# Fitting a nanobody to a bacterial RidA family protein

A proline in a loop of the target, a bacterial RidA family protein, stands out at this site: the starting nanobody meets it with framework residues and two binding loops, CDR1 and CDR3.

Target sequence: MSDDIQRYPSSLPFPFSRAVRAGGFLFLSGQVPMSPSGEVVRGDIQTQTEAVMARIGETLESCGARFDQLVKVTVWLSDMAHFAGFNEVYQRHVQGALPVRSTVTAGLALGVDVEVEVQAWVGEG

Starting nanobody: EVQLVESGGGLVQPGRSLTLSCAASGFIFKILLMTWYRQAPGKQRELVAFISDEGIMYADSVKGRFTISRDNAKNSIYLQMNSLRPEDTALYYCAALIELPDPKSRIRVYWGQGTQVTVSS

Predicted complex (target, then binder):
């Protein structure tokens, strides 16, 4: 078993990794609604959540992982009124293999309404 | 349209200094943050220095030798690189998170083309 820590650099100008692999787990930085070109995505909570889940999916794929390997999800919403709209989109992306989840309210940067952080089990390799 | 342009790179001897600049041009409402990265051949891109209204951060490898500063009136940042070493040889990029003057919610990441710094005796 390797004890190495693998860091996947961010494509954004923030001072943190997009993902870190250690101990058989993959840790992703929290994702906010941004397009692939790096523009903040505005709109209703469904539109923002689609952007977040797309970024998570792309990062997982680039790290050799899939949504069905998620074990833990943390969700921050600007207002709990967004809970149903968030779940509508989230459930389409996370099917059958449901991770544990916390969902809370918080003030979010950049005027967005959602941020999602995930951890995945990727095992050795 | 917004563009970031780096300048100030070059070939210098170890122990010498260089100042890099990165200027943002175009219609800009506000620059929220700016970052210097570097990438040596065959290596991953490394964050060198970061500046925002909330503070400044440096990579450990450059602390005490490099200083980041900005001139908000010129939409520019600078990287003063002192006591240069061969391991500082890299292509240096700037990046920024910029709010456009369109509706205030348009915020986007921009990258520069890079400027080469080569430190050799």
């Amino acid at each position: 078993m390797s004890d190495d820590i693998q860091r996947y650099p961010s494509s954004l100008p923030f001072p943190f990794s997009r993902a870190v692999r250690a101990g058989g787990f993959l840790f992703l930085s929290g994702q906010v609604p941004m397009s692939p070109s790096g523009e903040v995505v505005r709109g209703d909570i469904q539109t923002q959540t689609e952007a977040v889940m797309a970024r998570i999916g792309e990062t997982l794929e680039s790290c050799g992982a899939r949504f069905d390997q998620l074990v833990k999800v943390t969700v921050w919403l600007s207002d709990m009124a967004h809970f149903a709209g968030f779940n509508e989109v989230y459930q389409r992306h996370v099917q059958g293999a449901l991770p544990v989840r916390s969902t809370v309210t918080a003030g979010l940067a950049l005027g967005v309404d959602v941020e999602v952080e995930v951890q995945a089990w990727v095992g050795e390799g | 349209e917004v563009q970031l342009v780096e300048s100030g790179g070059g070939l210098v001897q170890p122990g010498r200094s260089l100042t890099l600049s990165c200027a943002a041009s175009g219609f800009i409402f506000k620059i929220l943050l700016m970052t210097w990265y570097r990438q040596a051949p065959g290596k991953q891109r490394e964050l060198v220095a970061f500046i925002s209204d909330e503070g400044i951060m440096y990579a450990d490898s450059v602390k005490g030798r490099f200083t980041i500063s900005r001139d908000n009136a010129k939409n520019s940042i600078y990287l003063q690189m002192n006591s240069l070493r061969p391991e500082d040889t890299a292509l240096y990029y700037c990046a920024a998170l910029i709010e456009l003057p369109d509706p205030k919610s348009r915020i986007r990441v921009y990258w520069g083309q890079g400027t080469q710094v080569t430190v050799s005796s």

That proline is the target's Pro13, followed by Phe14 and Pro15. CDR3 also runs along a second target stretch, Gly38 to Arg42. Numbering is sequential along each chain, not by an antibody scheme.

Each design makes replacements in the current lead, the best nanobody so far. Every structure, gain, loss and tie here is computed rather than measured.

## Arginine 108 to leucine, valine 109 to lysine

What do these replacements do to affinity? They sharply reduce predicted affinity. In CDR3, Arg108 rests against the target's Glu39, while Val109 touches Pro13 and pairs backbones with Gly38. The variant finds no reliable pose. Lysine's charge may suit the proline poorly, but neither replacement is tested alone.

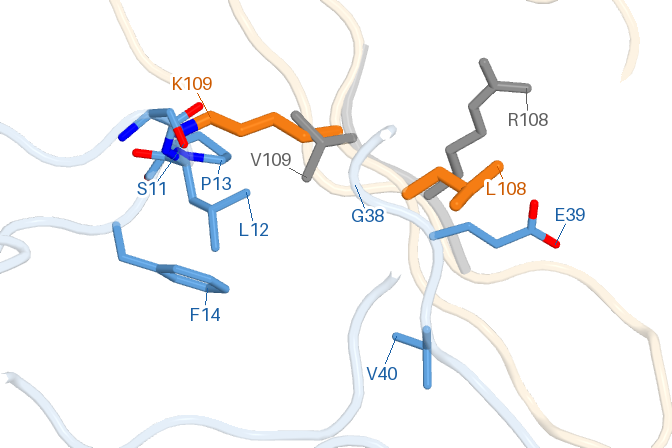
Arginine 108 to leucine and valine 109 to lysine on the earlier pose, with old side chains gray, new ones orange and target residues, including Pro13 and Glu39, blue. Here and below, any dashes link polar atoms that lie close in one sampled model; the text goes by what most predictions agree on, which may be fewer bonds.

## Leucine 33 to aspartate

How does this design fare against the current lead? It is predicted to fare far worse. Leu33 in CDR1 lies against the target's Pro13 and Phe14, and with aspartate no convincing complex forms. Burying a charge against those nonpolar rings is probably costly.

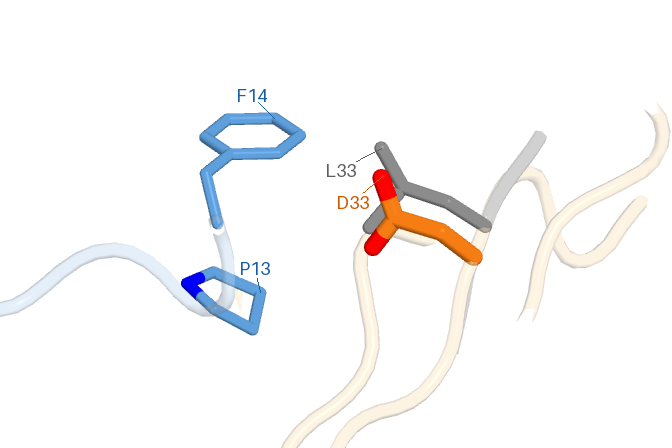
Leucine 33 to aspartate, beside target Pro13 and Phe14.

## Isoleucine 107 to phenylalanine

Might this variant bind differently? Yes, much poorer binding is expected. Ile107 in CDR3 meets the target's Val40 through packing and a backbone hydrogen bond. Phenylalanine leaves the pose uncertain, perhaps because its ring pushes the backbones apart.

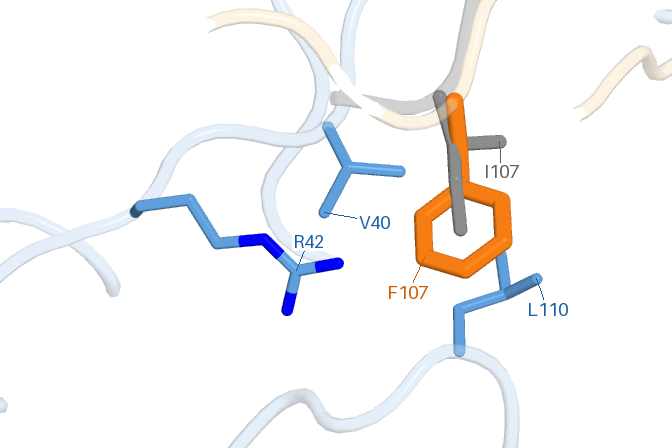
Isoleucine 107 to phenylalanine, with target Val40, Arg42 and Leu110.

## Leucine 33 to alanine, methionine 57 to isoleucine

Does this design hold the target as well as before? No, its modelled hold is far weaker. Leu33 covers the target's Pro13 and Phe14, and Met57 in CDR2 covers Pro15. The variant has no dependable placement. Alanine may be too short, though isoleucine could also be responsible.

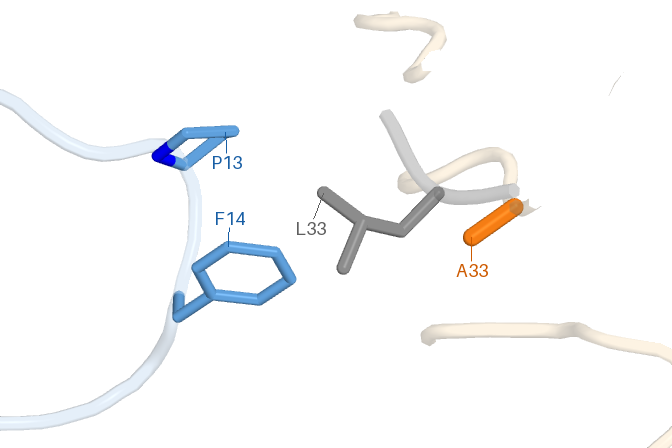
Leucine 33 to alanine, beside target Pro13 and Phe14.

## Serine 105 to threonine

What does this replacement do to binding? It weakens predicted binding. Ser105 in CDR3 sits against the target's Arg42 and hydrogen-bonds to it through its own backbone. With threonine the pose becomes doubtful, possibly because branching disturbs the loop.

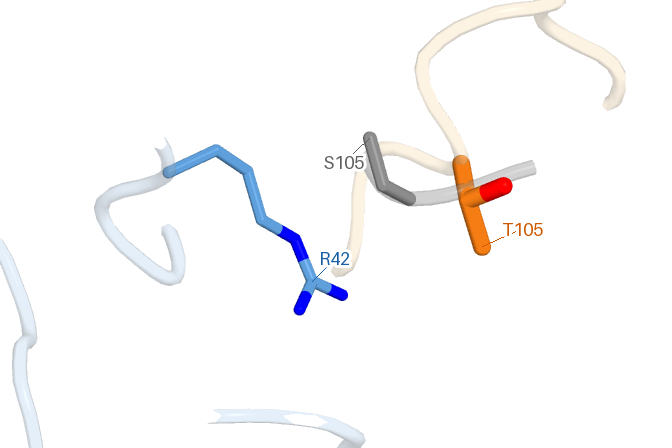
Serine 105 to threonine, beside target Arg42.

## Serine 105 to glutamate

What does glutamate here do to affinity? It greatly lowers computed affinity. Although glutamate could in principle pair with the target's Arg42, which serine contacts, no trustworthy pose emerges. Fit seems to matter more here than opposite charge.

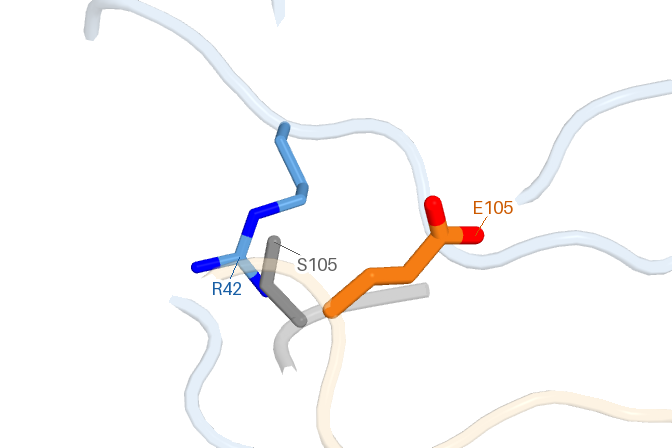
Serine 105 to glutamate, beside target Arg42.

## Arginine 106 to isoleucine

How does this variant compare with the current lead? It fares worse in the prediction. Arg106 in CDR3 forms a salt bridge with the target's Glu39. Uncharged isoleucine cannot, which may explain why the pose is unsettled.

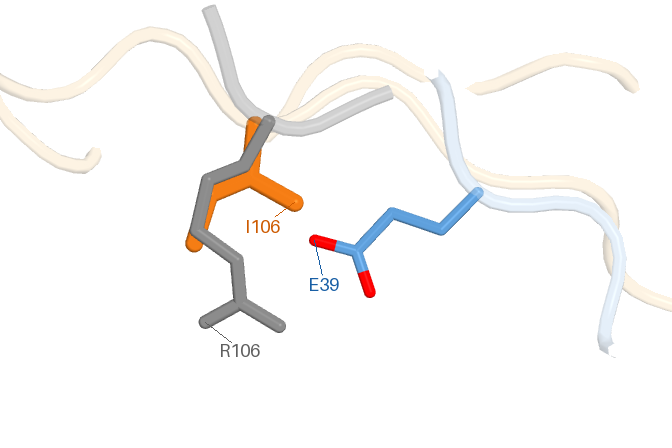
Arginine 106 to isoleucine, beside target Glu39.

## Leucine 32 to histidine

Might this replacement alter binding? No, similar binding is expected. Leu32 in CDR1 only grazes the target's Leu110, whereas histidine settles against it. The closer contact brings no evident benefit, so leucine stays.

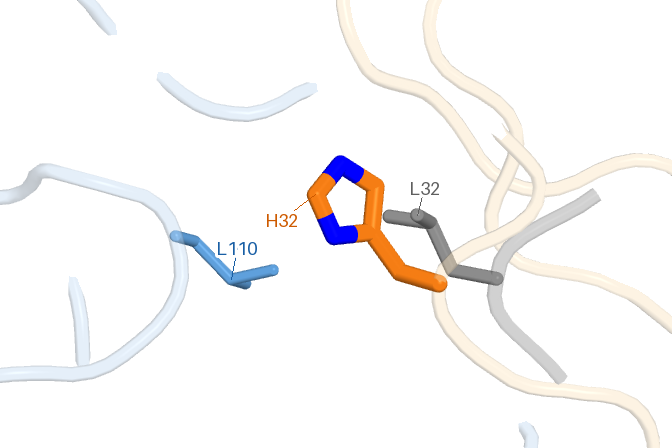
Leucine 32 to histidine, beside target Leu110.

## Threonine 35 to valine

Does this variant hold on as well as the current lead? No, it is predicted to hold on much less well. Thr35 in CDR1 hydrogen-bonds to the backbone of the target's Pro13. Valine has a similar shape but no hydroxyl and yields no reliable pose, suggesting that this bond matters.

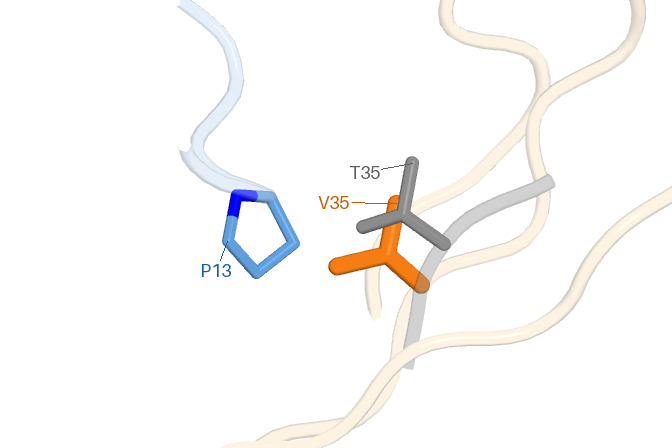
Threonine 35 to valine, beside target Pro13.

## Arginine 108 to serine, valine 109 to histidine

What does this pair do to binding? It severely weakens modelled binding. The original residues contact the target's Glu39, Gly38 and Pro13, while the variant cannot be placed with confidence. Histidine may crowd the proline, but its effect cannot be separated from serine's.

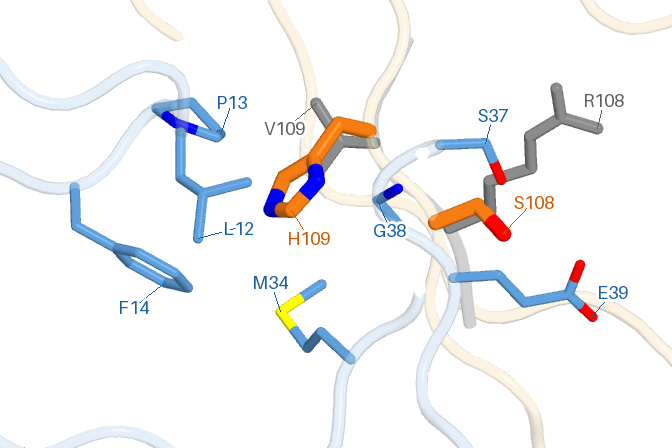
Arginine 108 to serine and valine 109 to histidine on the earlier pose, near target Pro13, Gly38 and Glu39.

## Alanine 95 to valine, arginine 108 to lysine

What do these CDR3 replacements do to affinity? They raise predicted affinity. Ala95 scarcely reaches the target's Pro13, whereas valine presses against both Leu12 and Pro13. Lys108 keeps arginine's charge and its contact with the target's Glu39.

In the framework, Tyr37 trades packing against the target's Pro13 for a hydrogen bond to the Ser10 backbone, and Arg45 gains contact with the target's Ser11. Fuller nonpolar packing may help, though neither replacement can be credited alone. Both are carried forward.

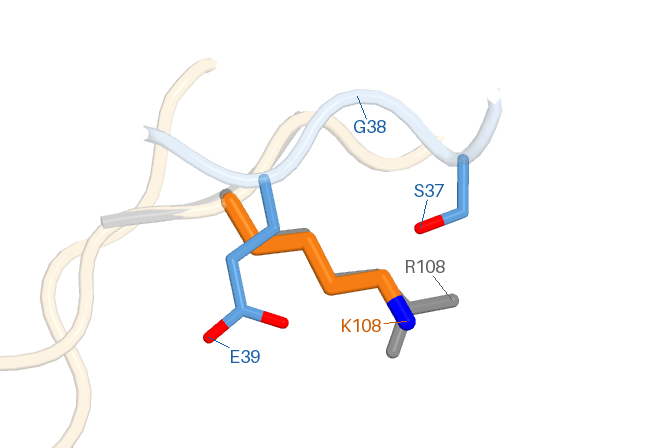
Arginine 108 to lysine, with target Ser37, Gly38 and Glu39.

## Leucine 33 to valine

How does this design fare against the current lead? It is predicted to fare better. Valine keeps leucine's contacts with the target's Pro13 and Phe14, and the nanobody's Phe50 now reaches Phe14 too. Its Arg45 and Val109 lose contact with the target's Ser11 and Leu12, respectively. A shorter, still substantial nonpolar side chain may let the rings settle closer. Valine is kept.

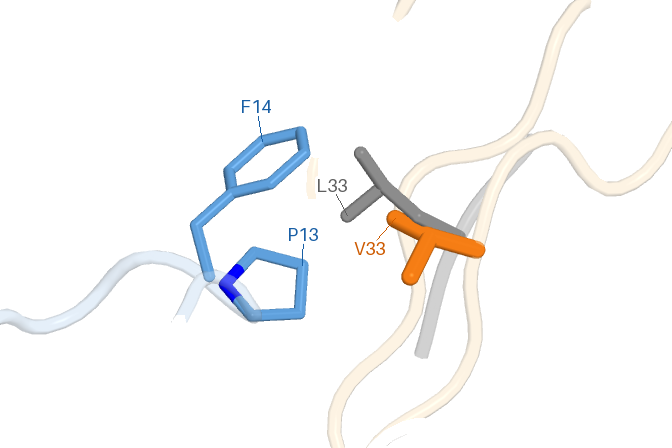
Leucine 33 to valine, beside target Pro13 and Phe14.

## Alanine 96 to arginine

Might this design bind differently? Yes, far poorer binding is expected. Ala96 in CDR3 brushes the target's Pro13, while arginine makes no lasting target contact. The nanobody's Arg45 also loses a hydrogen bond to the target's Pro9 backbone, and its Leu97 parts from the target's Leu110. The added bulk may distort the binding surface.

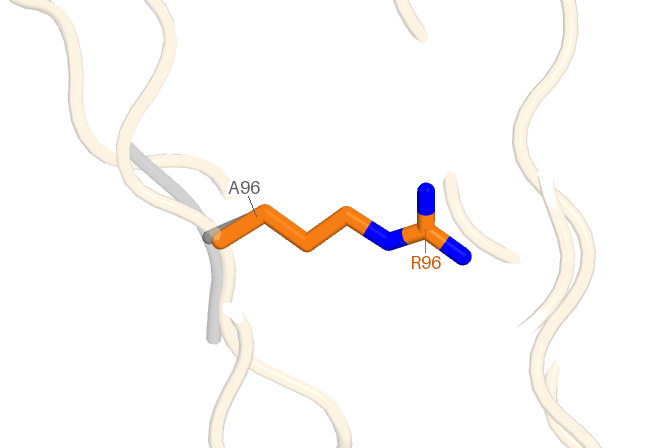
Alanine 96 to arginine, with the earlier nanobody laid onto the new pose and no target residue near enough to draw.

## Leucine 97 to histidine, valine 109 to threonine

Does this variant grip the target as well as before? No, its computed grip is much weaker. In CDR3, Leu97 lies against the target's Phe14 and Leu110, and Val109 against Pro13 and Gly38. The variant has no clear pose. Added polarity probably suits these surfaces badly, though either replacement could dominate.

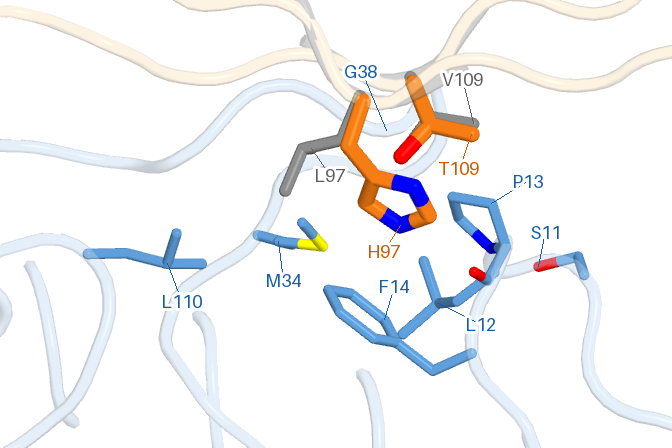
Leucine 97 to histidine and valine 109 to threonine on the earlier pose, near target Pro13, Phe14, Gly38 and Leu110.

## Valine 109 to tyrosine

What does tyrosine here do to binding? It greatly weakens predicted binding. Valine fits against the target's Pro13 while pairing backbones with Gly38, and tyrosine gives no convincing complex. Every design altering this position suffers, consistent with a snug nonpolar space.

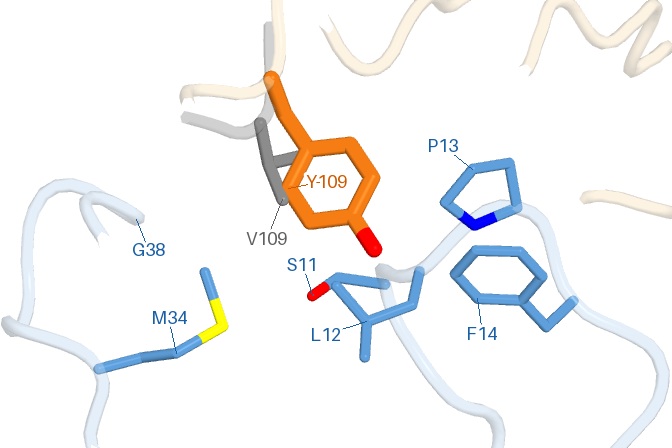
Valine 109 to tyrosine, among target residues including Pro13 and Gly38.

## Methionine 34 to alanine

What does this replacement do to affinity? It increases computed affinity. The nanobody's Met34, in CDR1, has no consistent target contact, and alanine only skims the target's Pro13. Elsewhere, Ser105 gains a hydrogen bond to the target's Arg42, while Val109 loses its packing against the target's Gly38. Direct contacts hardly explain the gain, which may reflect a shift in the loops. Alanine joins the current lead.

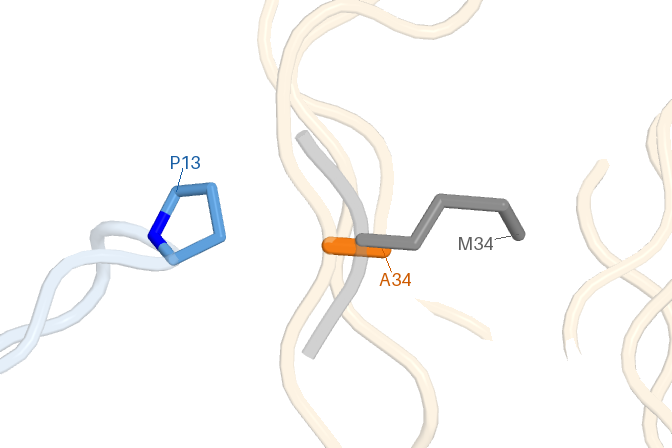
Methionine 34 to alanine, near target Pro13.

## Threonine 35 to tyrosine

How does this design compare with the current lead? It fares far worse in the prediction. Thr35 both touches the target's Pro13 and bonds to its backbone, while tyrosine leaves the placement uncertain. Taken with the valine result, this suggests a need for a hydroxyl on a short side chain.

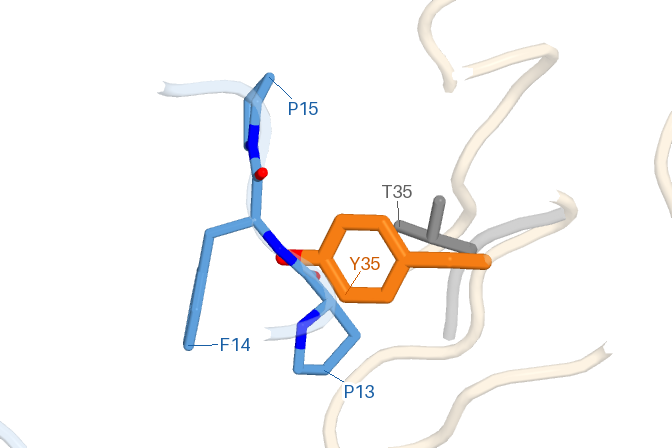
Threonine 35 to tyrosine on the earlier pose, with target Pro13, Phe14 and Pro15.

## The resulting nanobody

Which design is best overall? It combines leucine 33 to valine, methionine 34 to alanine, alanine 95 to valine and arginine 108 to lysine. It is predicted to bind far better than the start, with a confidently modelled interface.

Final sequence: EVQLVESGGGLVQPGRSLTLSCAASGFIFKILVATWYRQAPGKQRELVAFISDEGIMYADSVKGRFTISRDNAKNSIYLQMNSLRPEDTALYYCVALIELPDPKSRIKVYWGQGTQVTVSS

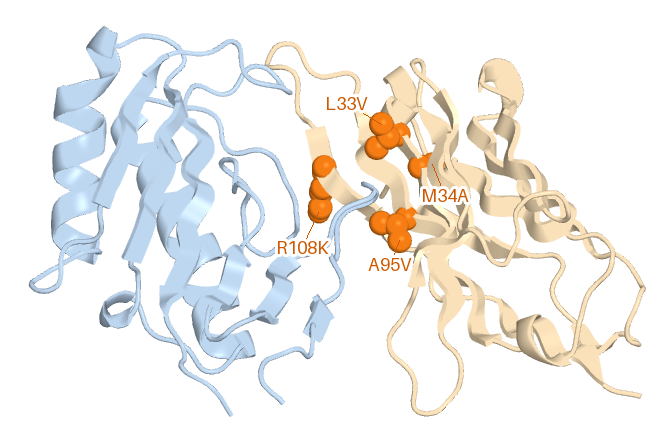
The final complex, with the target pale blue, the nanobody pale orange and side chains that differ from the start as orange spheres.

## What does this target want from a binder?

The predictions favor close nonpolar packing around the target's Pro13, Phe14 and Pro15. The nanobody supplies compact valines at 33, 95 and 109, supported by Leu47, Phe50, Met57 and Leu97, with a small alanine at 34. Its Thr35 and framework residues Tyr37, Gln44, Arg45 and Trp111 hydrogen-bond to the target backbone between Arg7 and Pro13.

Along the second stretch, the predictions favor backbone pairing from the nanobody's Ile107 and Val109 to the target's Val40 and Gly38. They also favor serine at 105 beside the target's Arg42, and positive side chains at 106 and 108 near its Glu39.

They argue against charge at nanobody position 33, larger side chains at 35, 96, 105, 107 or 109, and losing the hydroxyl at 35. Added polarity at 97 and 109 also looks unfavorable, although paired replacements make that less certain.